Minibinder variants against Rickettsiales TsaE

The target is tRNA threonylcarbamoyladenosine biosynthesis protein TsaE from Rickettsiales.

Target sequence: MQMLNSQTILNSEEETKNFAKAFAATLKPNNIVLLNGDLGVGKTFFCREIIKYFCGENTSIISPTFNLLQTYKTPHFTIYHCDLYRLKSPEEIYELGLEEALSGNLTLIEWSEIIKHLLPTPLIEVNLKLLDDDKRLCNITNEY

Starting binder sequence: SETERLRKLFRLLLKFFKEYFEEVKASGDKEILEILKEPNSEKGRKLLEELLKRAMARAKALQ

Here is the predicted structure of the unmutated complex.
């Protein structure tokens, strides 16, 4: 497998949207995407654009921040969108059902640190860093 | 396939993690349980990672 290592400055929400859709086009079933970055940097927005790419622009998207996990069906696989920021107890880790995501589905995880080292490789990491109020640095890496 | 082997490993990991956490709850150790109520805290994350690491080692032994 080839390590994908790109750095891109995203100057606007429109550029972020276009970049996320271009990135989504590279994704396949069984890919696991970790969204990294500080609160408010745009991780959830990035995930929404990936979901819209596969499911359509009119897809109703609910943030998983309070429910930990949302799913979105496509004709060929299901997208699992997980956010562990508000994890309240260890039971929630094994009650999420993430093992089913690994059966031919696409998984997007925000705030993944607690489980990152237990996920099967390869992992695709989207690292977002705020540069100023309207700009982000996006770095995509693969973990093997 | 390698992908299928890794999926089975992850399922075993979650099974054993559940077993270990149930053992911790049964022990009644208030300090450990209080720490684990905040799994994203520094202490909570470290303790959870130790339980998950132990579960992974057991899962790998069966693979």
């Amino acid at each position: 497998m080839q390590m994908l290592n790109s750095q891109t400055i995203l100057n606007s929400e429109e550029e972020t949207k276009n970049f996320a859709k271009a990135f989504a086009a590279t994704l396949k079933p069984n890919n696991i995407v970790l969204l990294n970055g500080d609160l408010g940097v745009g991780k959830t927005f990035f995930c929404r654009e990936i979901i819209k790419y596969f499911c359509g622009e009119n897809t109703s998207i609910i943030s998983p921040t309070f429910n930990l996990l949302q799913t979105y069906k496509t004709p060929h696989f299901t997208i699992y969108h997980c956010d562990l920021y508000r994890l309240k107890s260890p039971e929630e880790i094994y009650e999420l059902g993430l093992e089913e995501a690994l059966s031919g589905n696409l998984t997007l995880i925000e705030w993944s640190e607690i489980i990152k080292h237990l996920l099967p490789t390869p992992l695709i990491e989207v690292n977002l860093k705020l540069l100023d109020d309207d700009k982000r640095l996006c770095n995509i890496t693969n973990e093997y | 396939s390698e992908t299928e082997r890794l999926r089975k490993l992850f399922r075993l990991l979650l099974k054993f993690f559940k077993e270990y956490f149930e053992e911790v709850k049964a022990s009644g150790d208030k300090e450990i349980l209080e720490i684990l109520k905040e799994p994203n805290s520094e202490k909570g994350r470290k303790l959870l990672e130790e339980l998950l690491k132990r579960a992974m080692a057991r899962a790998k032994a069966l693979q």

All structures and binding outcomes here are computed predictions, not measurements.

The mutant containing Leu36 to Arg is predicted to bind more loosely than the starting design, which remains the baseline. Leu36, in the binder's second helix, rests against target Pro90. The mutant cannot be placed reliably on the target, but a charged side chain is plausibly a poor partner for the nonpolar proline ring.

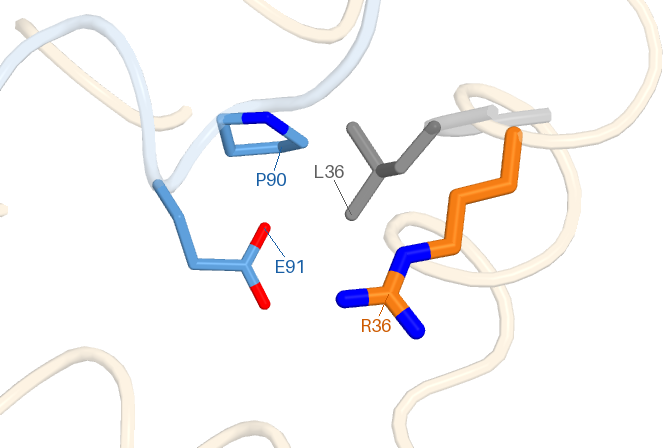
Leu36 to Arg overlaid on the baseline pose, with the old side chain gray, the new one orange, and target Pro90 and Glu91 blue. Only one of the repeated predictions is pictured each time, with dashes for its possible hydrogen bonds; the discussion ignores those that don't recur across predictions.

Leu14 to Val likely makes a looser binder than the baseline. Leu14 extends from the first helix to target Glu99. Valine's contacts are uncertain, though its shorter reach and weaker preference for helices could both contribute.

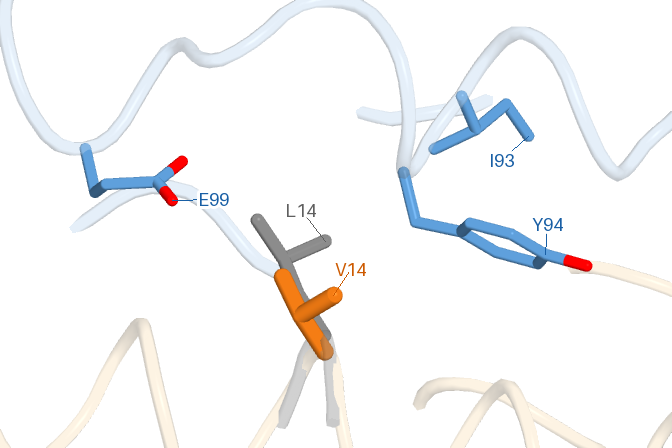
Leu14 to Val, with target Ile93, Tyr94 and Glu99.

Phe10 to Tyr together with Asn40 to Leu is a probable large impairment. In the first helix, Phe10 lies among target Leu98, Glu99, Leu102, Leu118, Leu119 and Pro120, while binder loop residue Asn40 hydrogen bonds to the target backbone at Leu84 and Tyr85. The pair adds a hydroxyl at a mostly nonpolar patch and removes the bonding amide. No dependable complex emerges, and neither mutation can be blamed alone.

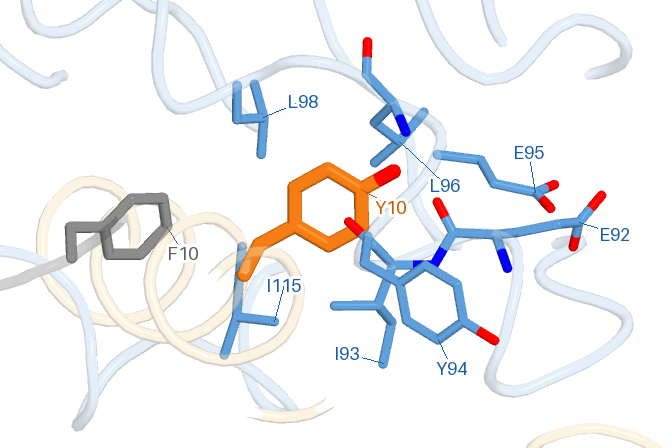
Phe10 to Tyr overlaid on the baseline pose, with target Ile93, Tyr94, Leu98 and Ile115.

Within the binder, Asn40 to Met increases predicted affinity. The loop gives up its hydrogen bonds to the target backbone and instead packs against target Leu84 and Leu87. A flexible, unbranched, nonpolar side chain seems to fit these leucines well enough to repay that loss. Met40 joins the baseline.

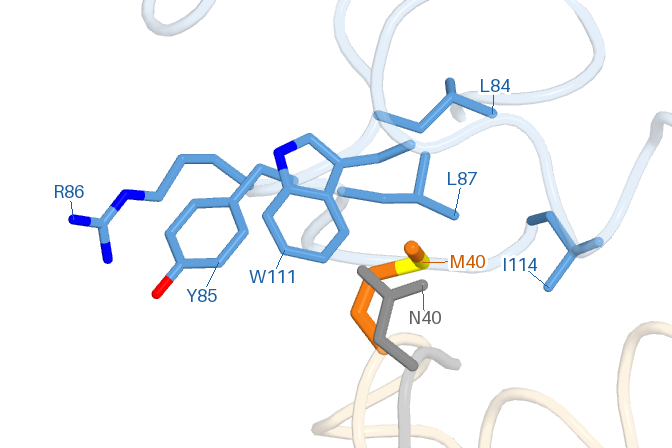
Asn40 to Met, with target Leu84, Tyr85 and Leu87.

The Lys18 to Ile mutant is modeled as a severely compromised binder. Lys18, in the first helix, lies against target Tyr94. Lysine can lay its long chain along an aromatic ring while keeping its charge in water, which the short, branched isoleucine cannot copy. This explanation is tentative because the mutant's placement is uncertain.

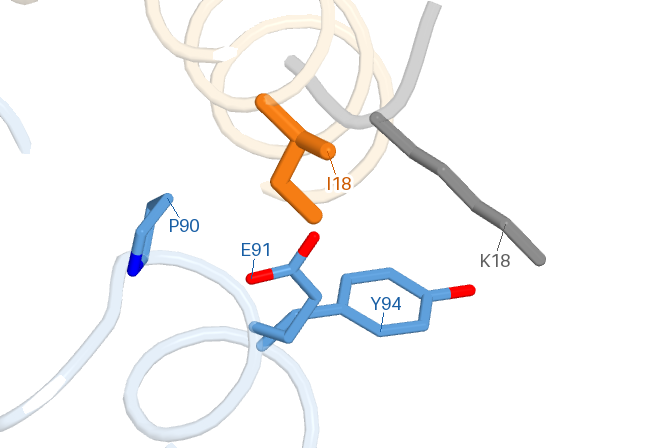
Lys18 to Ile, with target Pro90, Glu91 and Tyr94.

With Thr3 to Gln and Met40 to Tyr, predicted affinity comes out far behind the baseline. Thr3, early in the first helix, touches target Ser103, and Met40 meets target Leu84 and Leu87. A rigid ring may fit poorly where methionine can bend, but there is no trustworthy structure to show this, and Gln3 may share the responsibility.

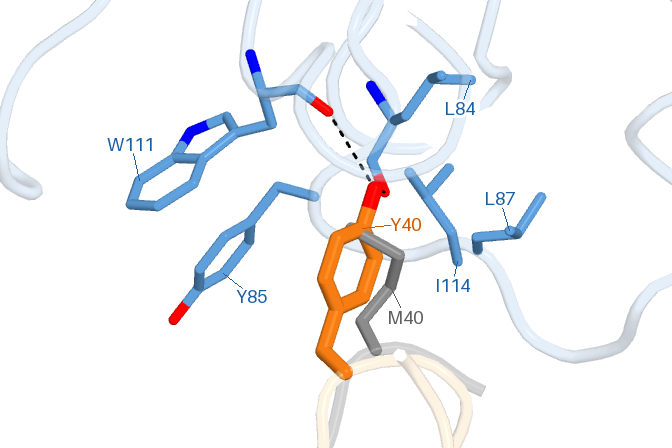
Met40 to Tyr, with target Leu84, Leu87 and Trp111.

The sequence containing Met40 to Ile is expected to bind far more loosely than the baseline. It yields no reliable pose, but as a single mutation it suggests that being nonpolar is not enough here. Isoleucine branches next to the backbone and may be unable to follow methionine's path to target Leu84 and Leu87.

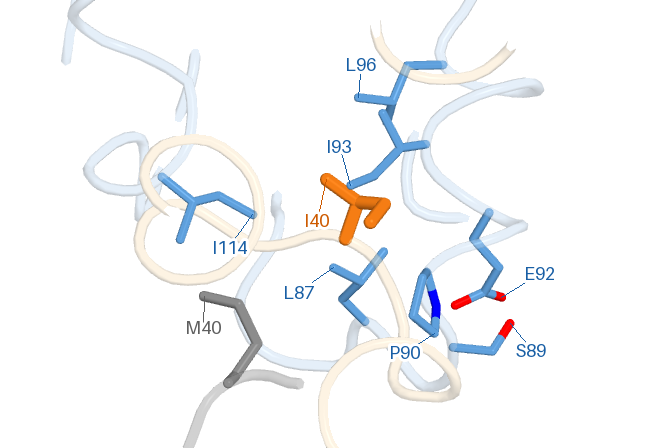
Met40 to Ile overlaid on the baseline pose, with target Leu87, Pro90 and Ile114.

Leu14 to Val combined with Lys18 to Tyr likely makes a much looser binder. In this baseline, Leu14 only grazes target Ile93 and Tyr94, while Lys18 rests on that same tyrosine. The new contacts are unresolved. Val14 was unfavorable by itself in the starting design, so the loss cannot simply be assigned to Tyr18.

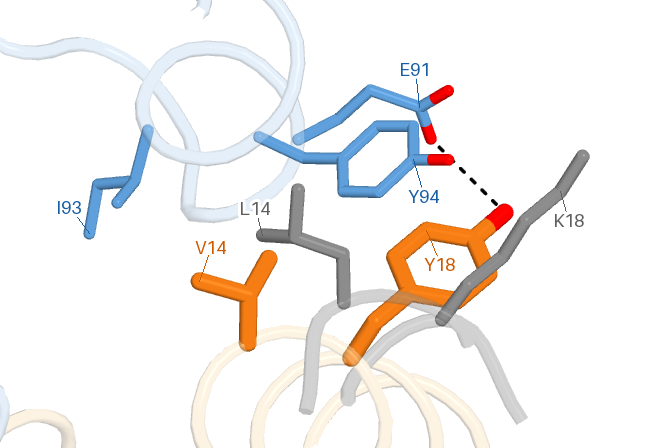
Leu14 to Val and Lys18 to Tyr, with target Glu91, Ile93 and Tyr94.

Pro39 to Ile with Arg45 to Lys is a probable major impairment. Binder loop residue Pro39 sits against target Leu87, Lys88 and Ser89, and Arg45, in the third helix, leans on target Ile114. Losing proline may relax the loop, and lysine keeps arginine's charge without its broad, flat tip. With no credible model of the mutant complex, either explanation remains possible.

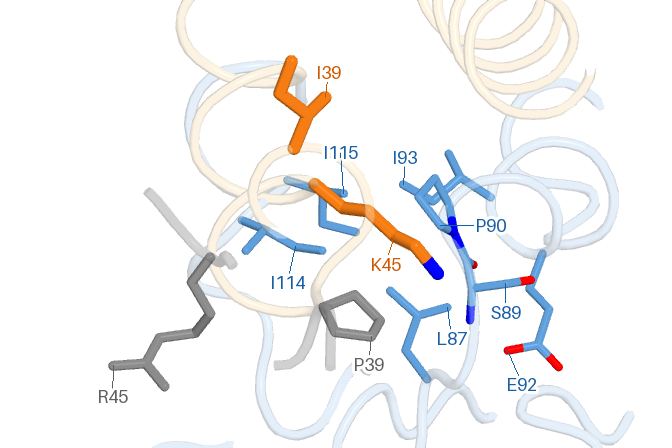
Pro39 to Ile and Arg45 to Lys overlaid on the baseline pose, with target Leu87, Ser89 and Ile114.

In the binder's first helix, Leu13 to Ala greatly increases predicted affinity. Leu13 touches target Leu118, whereas alanine makes no consistent target contact in this model. Elsewhere, binder Glu49 and Lys53 now reach target His117, and binder Phe10 loses target Leu98. Removing bulk may let the third helix settle closer to the target. Ala13 is carried forward.

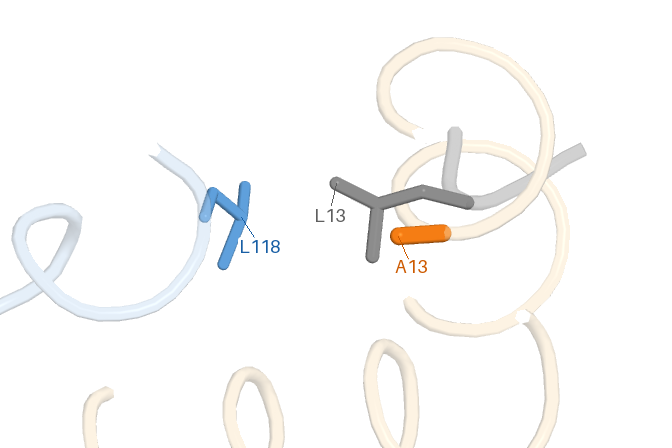
Leu13 to Ala, with target Leu118.

The Phe21 to Val mutant is modeled as roughly equivalent to the baseline. Phe21, in the first helix, covers target Pro90 and Glu91, and valine keeps only the proline contact. Binder Phe10 regains target Leu98 and binder Leu52 picks up target Ile115, while binder Leu48 loses target Ile93. A small nonpolar group appears sufficient here, though the baseline does not change.

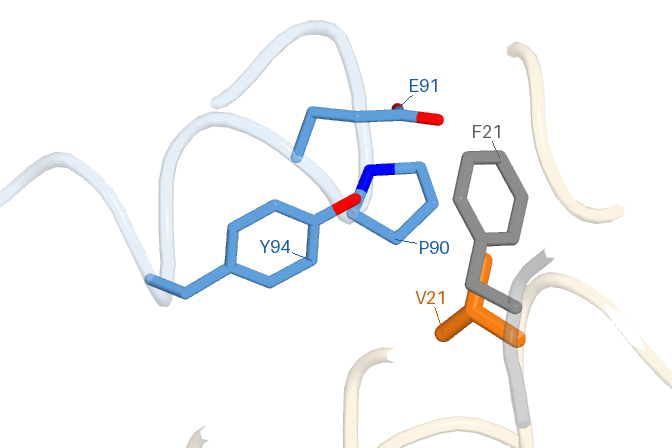
Phe21 to Val, with target Pro90, Glu91 and Tyr94.

The predicted affinity of the Phe21 to His mutant comes out far behind the baseline. Histidine touches target Pro90 and Glu91 just as phenylalanine does, so the contacts do not explain the drop. Since valine is tolerated, nonpolar character may matter more than a ring.

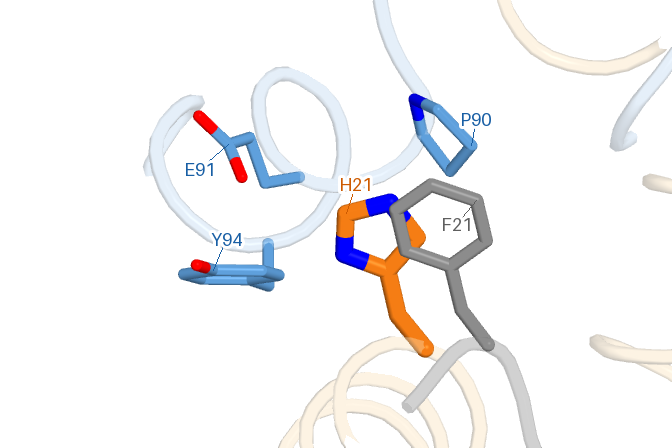
Phe21 to His, with target Pro90, Glu91 and Tyr94.

The sequence containing Glu49 to Ser is predicted to bind about as tightly as the baseline. Glu49, in the third helix, both packs against target His117 and hydrogen bonds to it, while serine retains only a hydrogen bond. Binder Arg45 gains a salt bridge to target Glu113 and binder Leu52 reaches target Ile115, which may offset the lost packing. The baseline keeps Glu49.

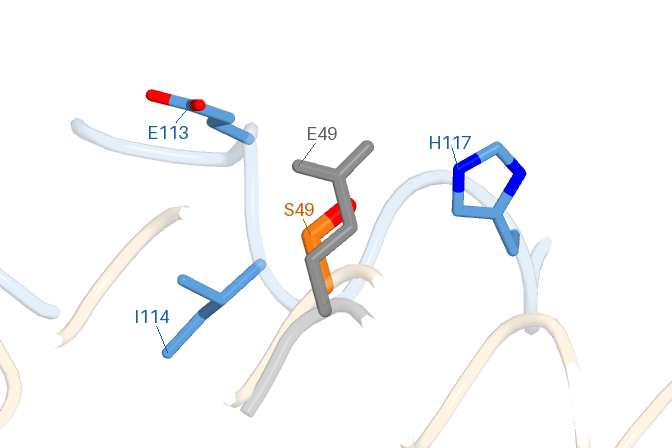
Glu49 to Ser, with target Glu113, Ile114 and His117.

Thr3 to Leu plus Met40 to Leu likely makes a far looser binder. Binder position 3 shifts from target Ser103 to Asn30. Leu40 keeps target Leu87 but trades Leu84 for Tyr85, and binder Phe10 gains target Leu98. These modest shifts do not readily explain so large a loss. It is consistent with a preference for an unbranched chain at position 40, although Leu3 may also contribute.

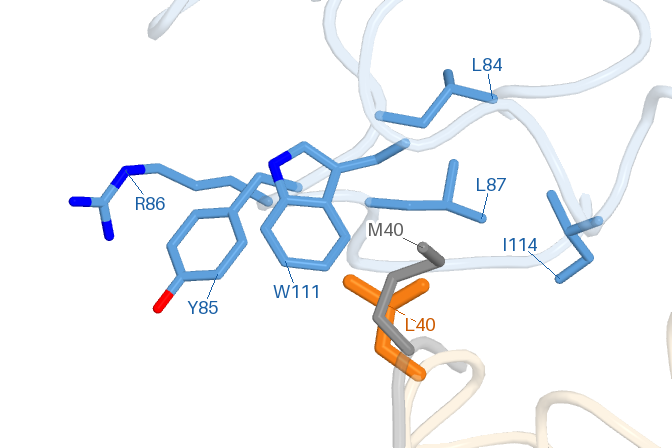
Met40 to Leu, with target Leu84, Tyr85 and Leu87.

Within the binder, Phe10 to His leaves predicted affinity about the same. Histidine preserves the packing against target Glu99, Leu102 and Leu118 and adds a hydrogen bond to the Leu118 backbone. Binder Arg7 also bonds to the backbone of target Glu99, and binder Leu14 and Leu52 reach target Ile93 and Ile115, respectively. These gains may balance the cost of burying a more polar ring. Phe10 stays in the baseline.

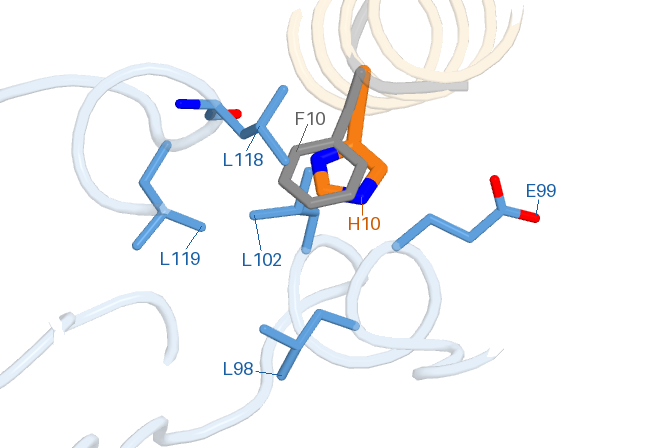
Phe10 to His, with target Glu99, Leu102 and Leu118.

The Leu52 to Ala mutant is modeled as an improved binder. In the third helix, Leu52 contacts target Ile93, Ile114 and Leu118, whereas alanine sits against target His117 and Leu118. Binder Thr3 gains a hydrogen bond to target Asn30, and binder Phe10 adds target Leu98 and Leu119. Meanwhile, binder Leu36, Met40 and Arg45 lose target Pro90, Leu84 and Ile114, respectively. The smaller side chain seems to let the binder reseat in favor of its first helix. Ala52 enters the baseline.

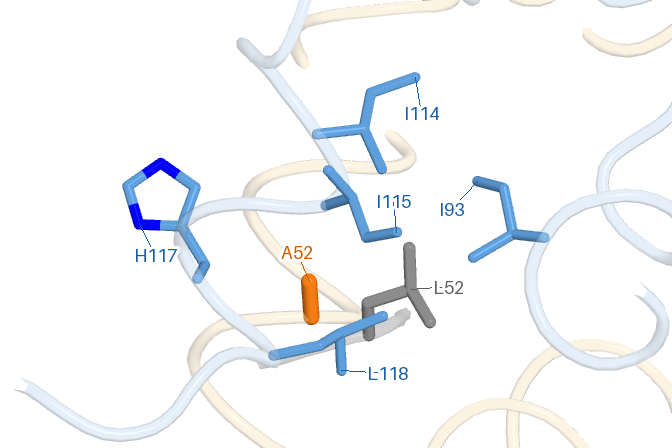
Leu52 to Ala, with target Ile93, Ile114, His117 and Leu118.

With Arg7 to Met and Ala52 to Ile, predicted affinity comes out behind the baseline. Arg7, in the first helix, forms a salt bridge with target Glu100, hydrogen bonds to target Ser103 and touches target Leu102. Methionine keeps only the last of these. Ile52 adds target Ile115, binder Glu22 bonds to target Tyr94, and binder Leu36 and Arg45 recover their packing. However, binder Thr3 loses its bond to target Asn30, and binder Ala13 and Phe17 lose the contact they have with target Leu118 in this baseline. Lost polar bonds, restored bulk or both could be responsible.

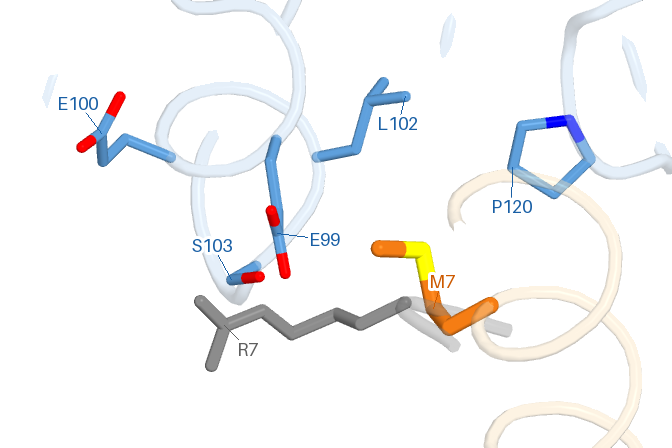
Arg7 to Met, with target Glu100, Leu102 and Ser103.

The sequence containing Leu6 to Arg and Phe21 to Val is predicted to bind more tightly. In the first helix, arginine preserves leucine's contact with target Pro120 and adds hydrogen bonds to the target backbone at Asn30, Pro120 and Thr121. Val21 keeps target Pro90 but not Glu91, and binder Leu36 returns to that proline. Val21 alone was about neutral on an earlier baseline, so Arg6 is the likelier source of the gain. Both mutations are kept.

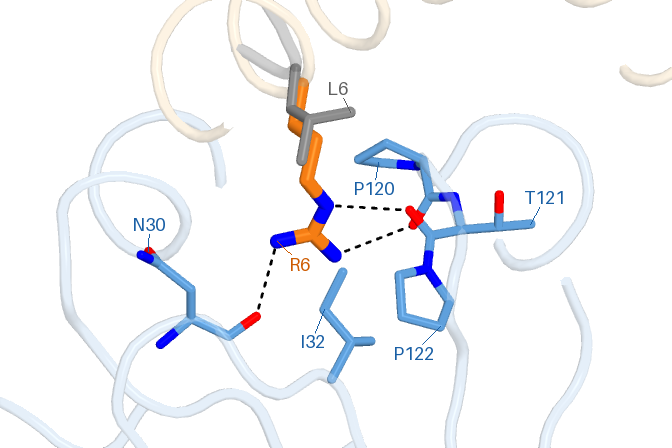
Leu6 to Arg, with target Asn30, Pro120 and Thr121.

This last mutant is the best of the series and is predicted to bind far better than the starting design. It carries Leu6 to Arg, Leu13 to Ala, Phe21 to Val, Asn40 to Met and Leu52 to Ala.

Final binder sequence: SETERRRKLFRLALKFFKEYVEEVKASGDKEILEILKEPMSEKGRKLLEELAKRAMARAKALQ

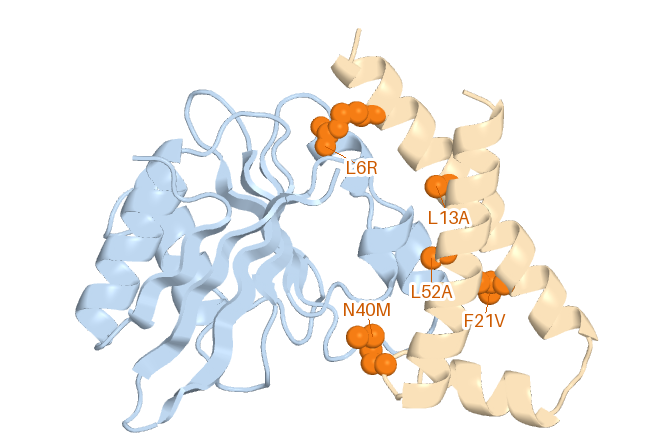
The final complex, with the target pale blue, the binder pale orange and the side chains that differ from the start as orange spheres.

The predictions favor a binder that covers the target's nonpolar surface from Pro90 and Tyr94 across to Leu118 and Pro120 without crowding it. Near target Leu118, they favor alanine over leucine at binder positions 13 and 52, and accept phenylalanine or histidine at 10. Against target Pro90, they favor nonpolar binder residues: leucine at 36, and valine or phenylalanine at 21. Binder Leu14 and Lys18 suit target Tyr94, and the binder loop does best with flexible Met40 beside Pro39, facing target Leu87. At the edge, binder Arg6 and Arg7 combine packing with hydrogen bonds to target loops, though neither is tested alone, and either glutamate or serine at binder position 49 serves target His117.

The predictions argue against valine at binder position 14, isoleucine at 18 or 40, histidine at 21 and arginine at 36. Leucine or tyrosine at 40 and the replacements tried for binder Thr3, Pro39 and Arg45 also look risky, but that evidence comes only from paired mutations.